# A minibinder interface with a bacterial glutamine amidotransferase domain

Target, a bacterial glutamine amidotransferase domain-containing protein: MDKRVVLIDHHDSFTYNIVHYLQDLGARVEVLEAQEGVSEDPRLSEASHILLSPGPGHPKDALESLNIIQKFYKAKPILGVCLGHQCIALAFGGKVERGKEPIHGKTSRLSFVANPLFQGLEQGFGVMRYHSLCVSVLPSSLECIATSEGVIMALKHRDYPIYGVQFHPESILCENGKAIFENFLILSQT

Starting binder, 66 residues: SFTLPIYKILELIELKLIEILKKIFKAASGAESDEDYDYEKEDREEDKIKEFFYKIRKKIYKIFNQ

Predicted starting complex, target first:
């Protein structure tokens, strides 16, 4: 199948690690910067998948990405990584707050429930964390699908193929990162 | 692809520089406990390192995807 991913770039240093994995999996990738008006770019309507990159700051200020989620969540698979995960939580009425202390470049073990994004993966695989903000309130339309050390580490929409991961699957320190992107590319809206 | 080793090397260098920065910043901070430590100020300094490596990765991407 022809996979055309629009990646919304929040100016994160790891964005291009994501691009590399998607290209290696055979996807065509369009990198669009998260700037004013990007939510109206016609390439979003043409995309098979939308990915929201990591990035600095609070998801409340990522207005274009919040608009993209609202506009396309019924039409296309969406994956949010780190900041993008937090944008998904916020877009559906959740809350994102500073955790007790930042986690910067530290691995931990992931506990997860069965879901399409983690298909074929073993419990307890190591993930790389790089964040100071956490999802603190999850709305009823989203469910937690993974945790580590009491932190929500992944979420999904109950009705649509919309996923978030708090960790960095694109990091060389993350186990199974390529497989997670492969599972995302398999998702379709139907 | 041949770009994977470059991005891996850049990630390792970036994370190492951030680790070193945090050790220096914490040693210089004078904080008596983790509760007194200014994590927001630390975040701002490491964001500068991340911006530098973002620009490098973006330049590499443009070279190999022209």
């Amino acid at each position: 199948m022809d996979k055309r991913v629009v990646l919304i770039d929040h100016h994160d240093s790891f964005t291009y690690n994501i691009v590399h994995y998607l290209q290696d999996l055979g996807a065509r990738v369009e990198v669009l910067e998260a700037q004013e008006g990007v939510s109206e770019d016609p390439r979003l309507s043409e995309a098979s998948h939308i990915l929201l990159s990591p990035g600095p700051g609070h998801p409340k200020d990522a207005l274009e990405s919040l608009n993209i989620i609202q506009k396309f969540y019924k039409a296309k698979p969406i994956l949010g990584v780190c900041l993008g995960h937090q944008c998904i939580a916020l877009a559906f009425g959740g809350k994102v707050e500073r955790g007790k202390e930042p986690i910067h470049g530290k691995t931990s073990r992931l506990s997860f429930v069965a879901n399409p994004l983690f298909q074929g993966l073993e419990q307890g695989f190591g993930v790389m964390r790089y964040h100071s903000l956490c999802v603190s309130v999850l709305p009823s339309s989203l469910e937690c699908i993974a945790t580590s050390e009491g932190v929500i580490m992944a979420l999904k929409h109950r009705d649509y193929p919309i996923y978030g991961v708090q960790f960095h699957p694109e990091s060389i320190l993350c186990e199974n990162g390529k497989a997670i992107f492969e599972n995302f590319l398999i998702l379709s809206q139907t | 692809s041949f770009t994977l080793p470059i991005y891996k090397i850049l990630e390792l260098i970036e994370l190492k520089l951030i680790e070193i920065l945090k050790k220096i910043f914490k040693a210089a901070s004078g904080a008596e406990s983790d509760e007194d430590y200014d994590y927001e100020k630390e975040d701002r300094e490491e964001d500068k390192i991340k911006e530098f490596f973002y620009k490098i990765r973006k330049k590499i991407y443009k070279i190999f995807n022209q």

The binder lays two helices across the site. On one side is a target helix bearing Tyr16, Asn17, His20 and Tyr21, beside a loop carrying Ser171 and Ile172. Target Asp9, His11, Asp12 and Ser13 form a polar stretch leading into that helix, and the site continues over target Tyr130 to His104, Pro102 and Arg98.

All structures and effects described here come from computational prediction, and none is measured. Each candidate is built on the current lead, initially the starting binder, and compared with it.

## The target helix and the His104 flank

Candidate 1 carries Ser1Thr and Glu40Asn. Binder Ser1 only grazes target His20 and Asp24, and binder Glu40 has no lasting partner on the target. Predicted binding with this pair holds. Thr1 is as peripheral as the serine and Asn40 stays out of contact, which probably explains the indifference. Neither change is kept.

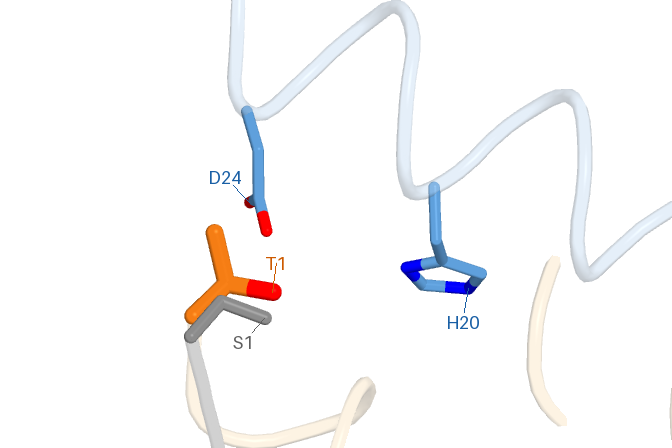
Ser1Thr beside target His20 and Asp24, with the old side chain gray, the new one orange and target residues blue. These views use one predicted model apiece and draw its polar contacts as dashes; a bond that most other predictions lack is treated as absent in the text.

Candidate 2 combines Thr3Ile and Arg57Lys. Binder Thr3 hydrogen-bonds to target His20. Arg57, on the binder's second helix, rests against target Ser13 and Tyr16 and hydrogen-bonds to Asn17 and the Ser13 backbone. With both introduced, the predicted verdict is improvement, and this becomes the current lead.

Ile3 now lies against target His20, while Lys57 keeps the arginine's hydrogen bonds with less bulk. Binder Leu4, Tyr7 and Tyr54 gain contacts with target Tyr21, His20 and Tyr16, respectively. The binder may sit more snugly along the target helix, though neither change can be credited alone.

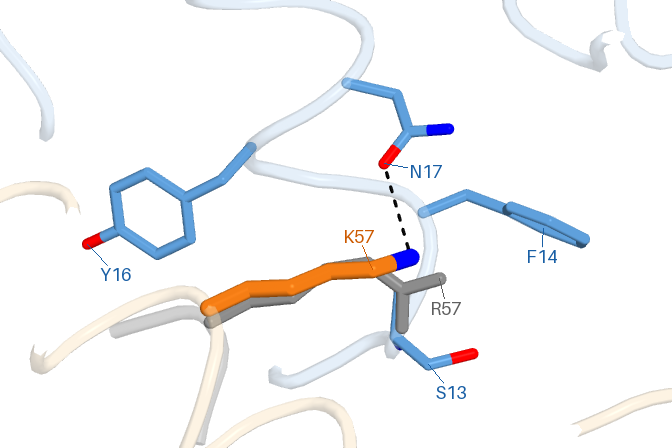
Arg57Lys with target Ser13, Phe14, Tyr16 and Asn17.

Candidate 3 introduces Asp43Glu and Ile63Arg. Binder Asp43 forms a salt bridge with target Arg98, while Ile63 does not engage the target. The modelled complex is about as tight as that of the current lead. Glu43 preserves the bridge and Arg63 finds no partner, suggesting that either length of acid serves at position 43. The lead is unchanged.

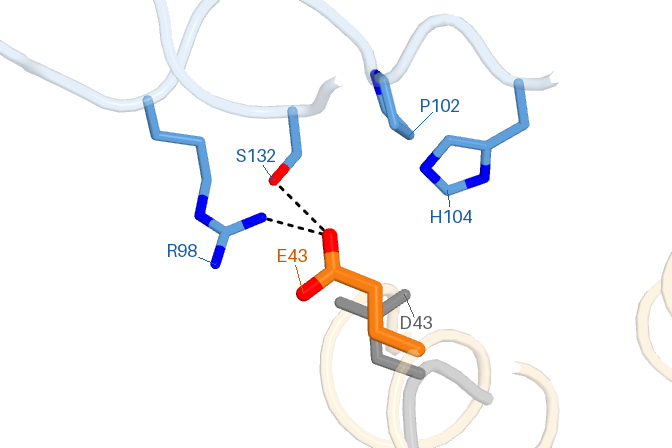
Asp43Glu with target Arg98, Pro102, His104 and Ser132.

Candidate 4 pairs Phe25Leu with Glu46Val. Binder Phe25 makes no sustained target contact. Glu46 hydrogen-bonds to target His104 and Tyr130 and leans on the latter. By the model's reckoning, this variant is a stronger binder than the current lead, and it takes over.

Val46 trades the hydrogen bonds for nonpolar contact with target His104, and Leu25 remains off the interface. Binder Glu14 now hydrogen-bonds to target Tyr130, and binder Ile18 and Tyr39 reach target His104 and Glu101, although binder Glu11 loses its bond to target Asn17. A compact side chain may spare the cost of partly burying a charge, but a contribution from Leu25 cannot be excluded.

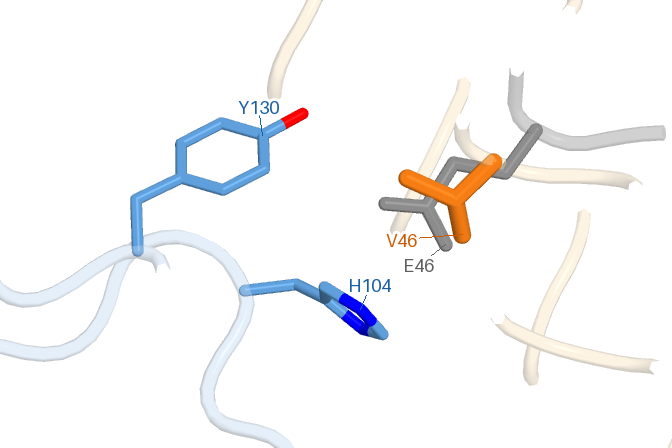
Glu46Val with target His104 and Tyr130.

## Around target Tyr16 and the neighboring loops

Candidate 5 carries Tyr7Thr and Lys58Gly. Binder Tyr7 covers target Tyr16, Asn17 and His20, hydrogen-bonding to the histidine. Binder Lys58 runs along target Tyr16 and forms a salt bridge with Glu33. Together these changes are predicted to impair binding severely, and both are dropped.

Thr7 still meets target Asn17 and His20 but misses Tyr16. Gly58 loses the salt bridge and hardly reaches that tyrosine. Uncovering target Tyr16 is a plausible cause, and glycine may also loosen the binder's helix.

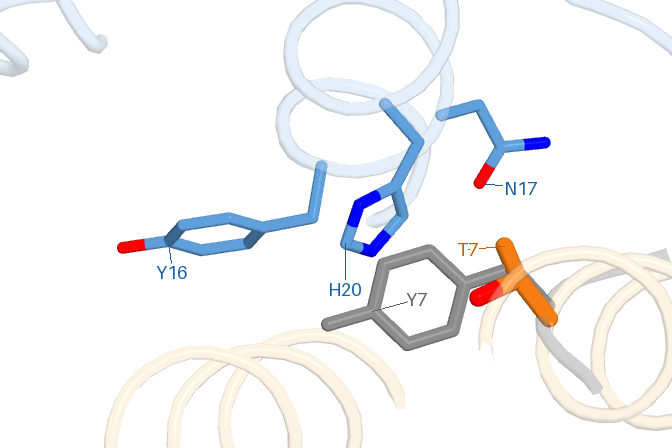
Tyr7Thr with target Tyr16, Asn17 and His20.

Candidate 6 brings in Lys8Phe and Tyr39Trp. Binder Lys8 hydrogen-bonds to target Tyr21 and touches Ile172, while binder Tyr39 sits on target Glu101 and Pro102. Computed binding holds, so the lead stays. Phe8 nestles against target Tyr21 and Ile172, and Trp39 keeps the tyrosine's partners. Both rings appear to fit, with no net benefit as a pair.

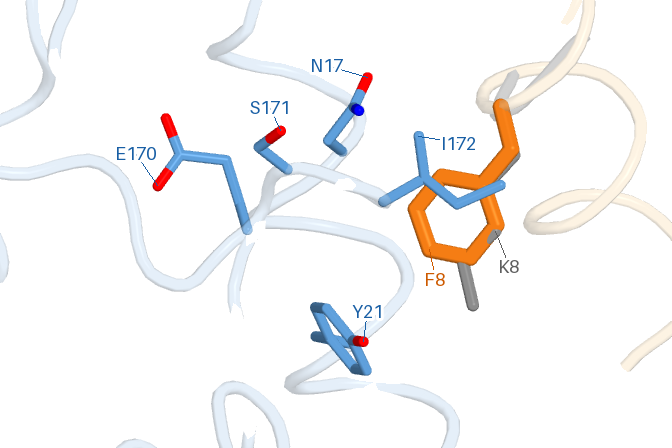
Lys8Phe with target Asn17, Tyr21, Ser171 and Ile172.

Candidate 7 combines Leu15Ser and Glu51Arg. Binder Leu15 contacts target Tyr130, and binder Glu51 just brushes target His11. The predicted verdict is no appreciable change, and neither is carried forward. Ser15 lets go of the target, while Arg51 settles against His11. Either the leucine contact matters little or the arginine makes up for it.

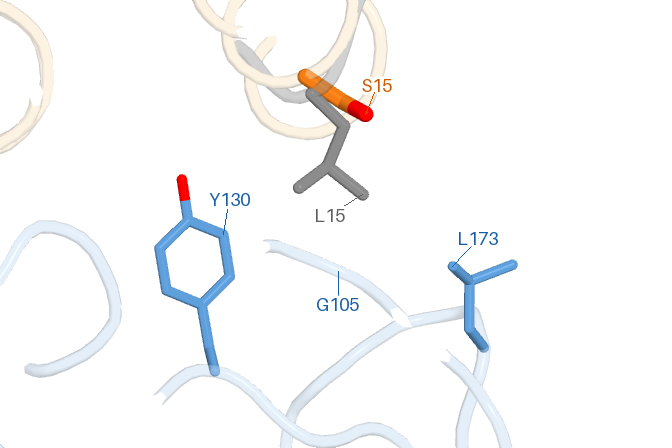
Leu15Ser with target Gly105, Tyr130 and Leu173.

Candidate 8 has Leu4Pro and Tyr7Phe. Binder Leu4 touches target His20 and Tyr21, and binder Tyr7 spans target Tyr16, Asn17 and His20. The complex is expected to be about as tight as that of the current lead, which stays in place.

Pro4 retains target His20, and its position near the start of the helix may make proline tolerable. Phe7 gives up His20 but still covers target Tyr16 and Asn17. Set beside candidate 5, this suggests that the ring at position 7 matters more than its hydroxyl, although that candidate also lacks Lys58.

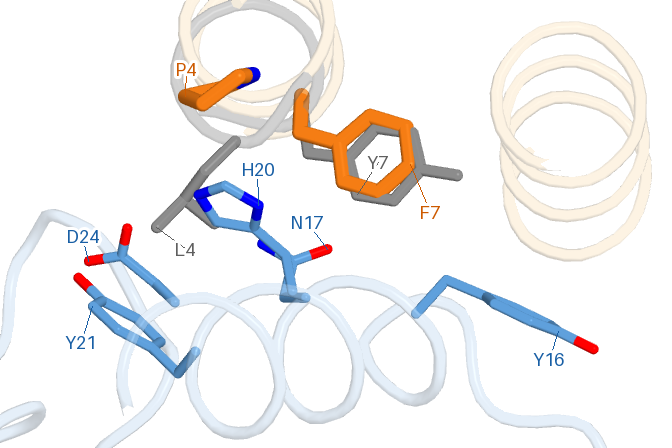
Tyr7Phe and Leu4Pro with target Tyr16, Asn17, His20 and Tyr21.

Candidate 9 introduces Phe53Tyr and Tyr54Arg. Binder Phe53 skims target Ser13. Binder Tyr54 fits against target Asp9, His11, Asp12 and Tyr16, with hydrogen bonds to Asp9 and His11. In this binder, the pair impairs predicted binding and is set aside.

Tyr53 remains marginal. Arg54 forms salt bridges with target Asp9 and Glu33 but loses the His11 hydrogen bond and the Tyr16 contact. The new charge pairs apparently do not repay the loss of a well-fitted aromatic ring.

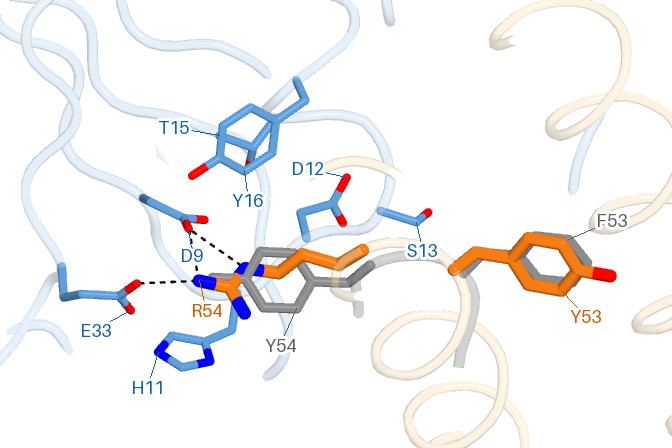
Tyr54Arg and Phe53Tyr with target Asp9, His11, Asp12, Ser13, Tyr16 and Glu33.

## From target Ile172 across to His104

Candidate 10 pairs Lys8Phe with Ile18Val. Binder Lys8 engages target Tyr21 and Ile172, and binder Ile18 touches target His104 and Tyr130. The model rates this variant a stronger binder than the current lead, and both changes are adopted.

Phe8 again lies against target Tyr21 and Ile172, and Val18 keeps only His104. Binder Glu11 regains its hydrogen bond to target Asn17, as it also does in candidate 6. Since that candidate shows no gain, either Val18 helps here or Trp39 masks a benefit there. The contacts do not settle which.

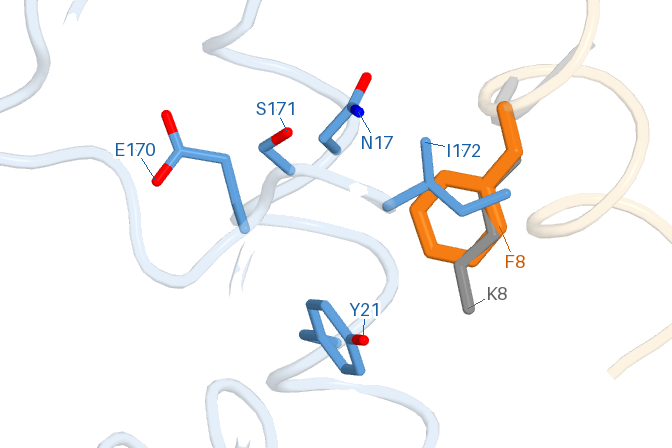
Lys8Phe with target Tyr21, Glu170, Ser171 and Ile172.

Candidate 11 carries Val46His and Lys50Leu. Binder Val46 rests on target His104. Binder Lys50 forms a salt bridge with target Asp12, hydrogen-bonds to Ser13 and lies along Ser13 and Tyr130. Predicted binding worsens, and the lead stands.

His46 keeps target His104 and adds a hydrogen bond to Tyr130, but Leu50 retains only the Tyr130 contact. Losing the lysine's polar partners is a likely cost. Binder Glu14 also loses its bond to target Tyr130, perhaps through competition from His46.

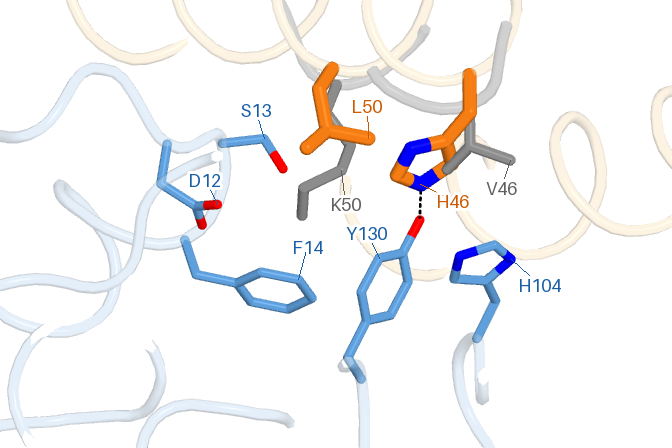
Lys50Leu and Val46His with target Asp12, Ser13, His104 and Tyr130.

Candidate 12 combines Lys22Ala and Ala28Leu. Binder Lys22 touches and hydrogen-bonds to target His104, while Ala28 has no regular target partner. The computed verdict is essentially no change, and neither is retained. Ala22 scarcely reaches the histidine and Leu28 adds no contact, so the lysine's hydrogen bond seems dispensable.

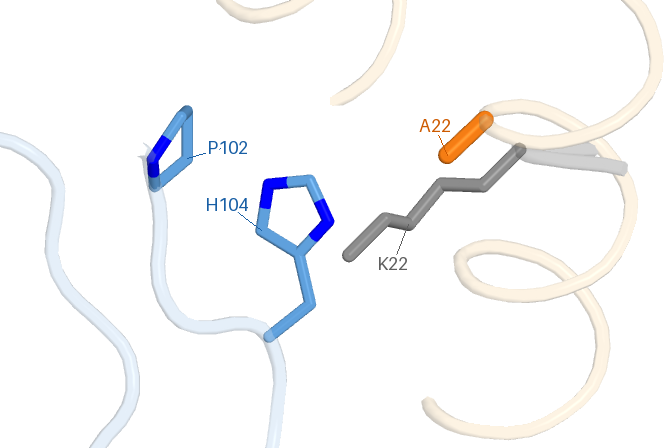
Lys22Ala with target Pro102 and His104.

## The rims and the target's Ser13–Tyr130 patch

Candidate 13 has Tyr39His and Tyr61Trp. Binder Tyr39 contacts target Glu101 and Pro102, and binder Tyr61 contacts target Tyr16 and Val19. The predicted complex is about as tight as before, so the lead remains. His39 keeps only target Pro102, while Trp61 adds target His20 to the existing partners. These positions may accept various rings, or a small loss and gain may cancel.

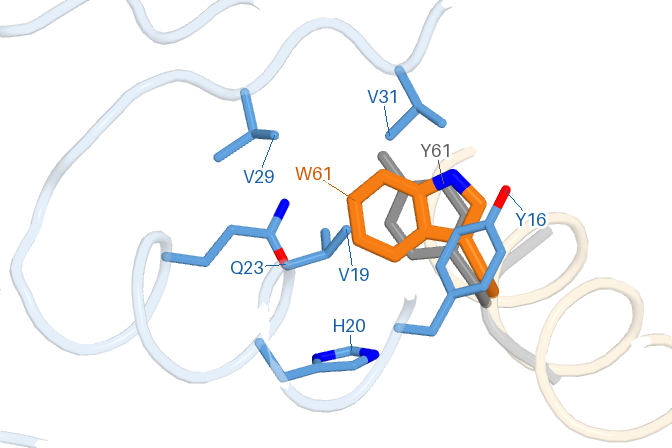
Tyr61Trp with target Tyr16, Val19, His20 and Gln23.

Candidate 14 introduces Leu12Ala and Glu14Val. Binder Leu12 leans on target Ile172. Binder Glu14 hydrogen-bonds to target Ser13 and Tyr130 and lies against the latter. These changes are predicted to impair binding greatly and are discarded. Neither Ala12 nor Val14 maintains contact with the target, so the first helix probably suffers from losing hydrophobic and polar anchoring together.

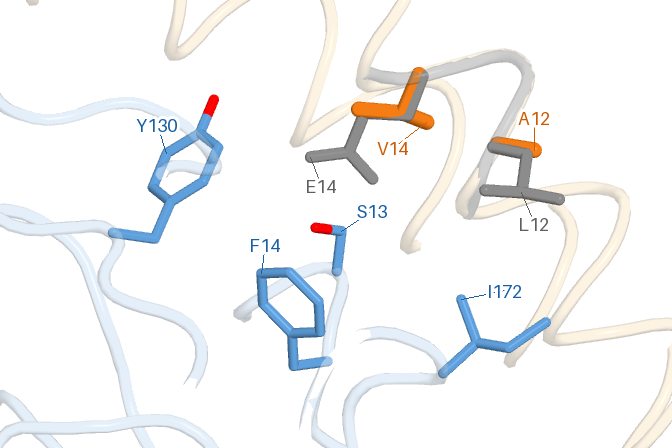
Glu14Val and Leu12Ala with target Ser13, Phe14, Tyr130 and Ile172.

Candidate 15 pairs Glu14Leu with Glu40Tyr. Binder Glu14 links target Ser13 and Tyr130, and binder Glu40 only glances off target Arg98. By the model's reckoning, this is a weaker binder than the current lead, and it is not kept.

Leu14 cannot make the side-chain hydrogen bonds and merely grazes target Ser13. Tyr40 lies against target Arg98, which loses its salt bridge to binder Asp43. Both nonpolar replacements of Glu14 accompany a predicted decline, suggesting that its carboxylate matters, though neither is tested alone.

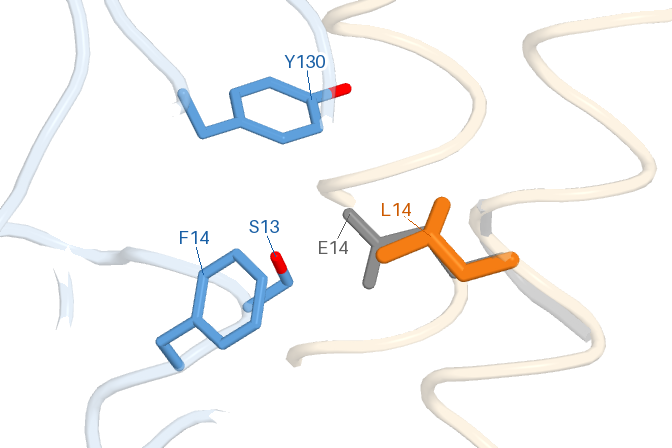
Glu14Leu with target Ser13, Phe14 and Tyr130.

## The whole interface

Candidate 10 is the best design overall, carrying Thr3Ile, Lys8Phe, Ile18Val, Phe25Leu, Glu46Val and Arg57Lys. Its predicted binding is far better than that of the starting binder, and its interface is modelled with confidence.

Final binder: SFILPIYFILELIELKLVEILKKILKAASGAESDEDYDYEKEDREVDKIKEFFYKIKKKIYKIFNQ

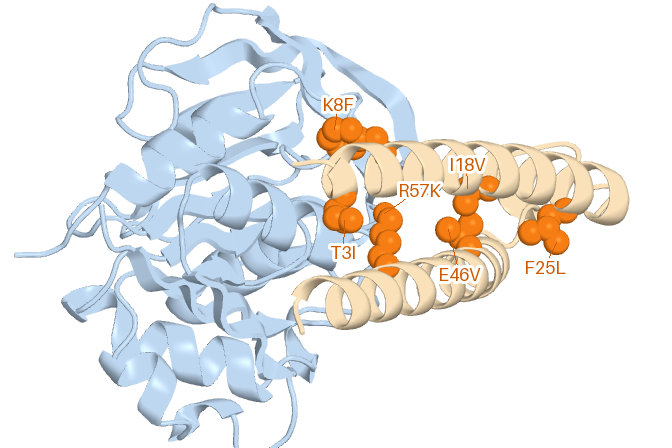
The whole final complex, with the target pale blue, the binder pale orange and side chains that differ from the start as orange spheres.

The predictions favor a binder that surrounds target Tyr16 with an aromatic ring at position 7, tyrosine at 54, a large ring at 61 and a lysine at 58 that also reaches target Glu33. Near target Asp12, Ser13 and Tyr130, they favor charged hydrogen-bonding partners: binder Glu14, Lys50 and Lys57. Binder Glu11 bonds to target Asn17, Ser171 and the Ile172 backbone, but is never varied.

Around this polar center, the preferred design places hydrophobic residues at binder positions 3, 8 and 12, against target His20, Tyr21 and Ile172. Compact valines at 18 and 46 meet target His104, and an acid at 43 pairs with target Arg98. Binder positions 1, 4, 15, 22 and 39 appear more forgiving.

Because the changes come in pairs, these assignments are inferences. With that limit, the predictions argue against shrinking the side chains over target Tyr16, replacing binder Tyr54 with arginine, or making binder positions 14 and 50 nonpolar.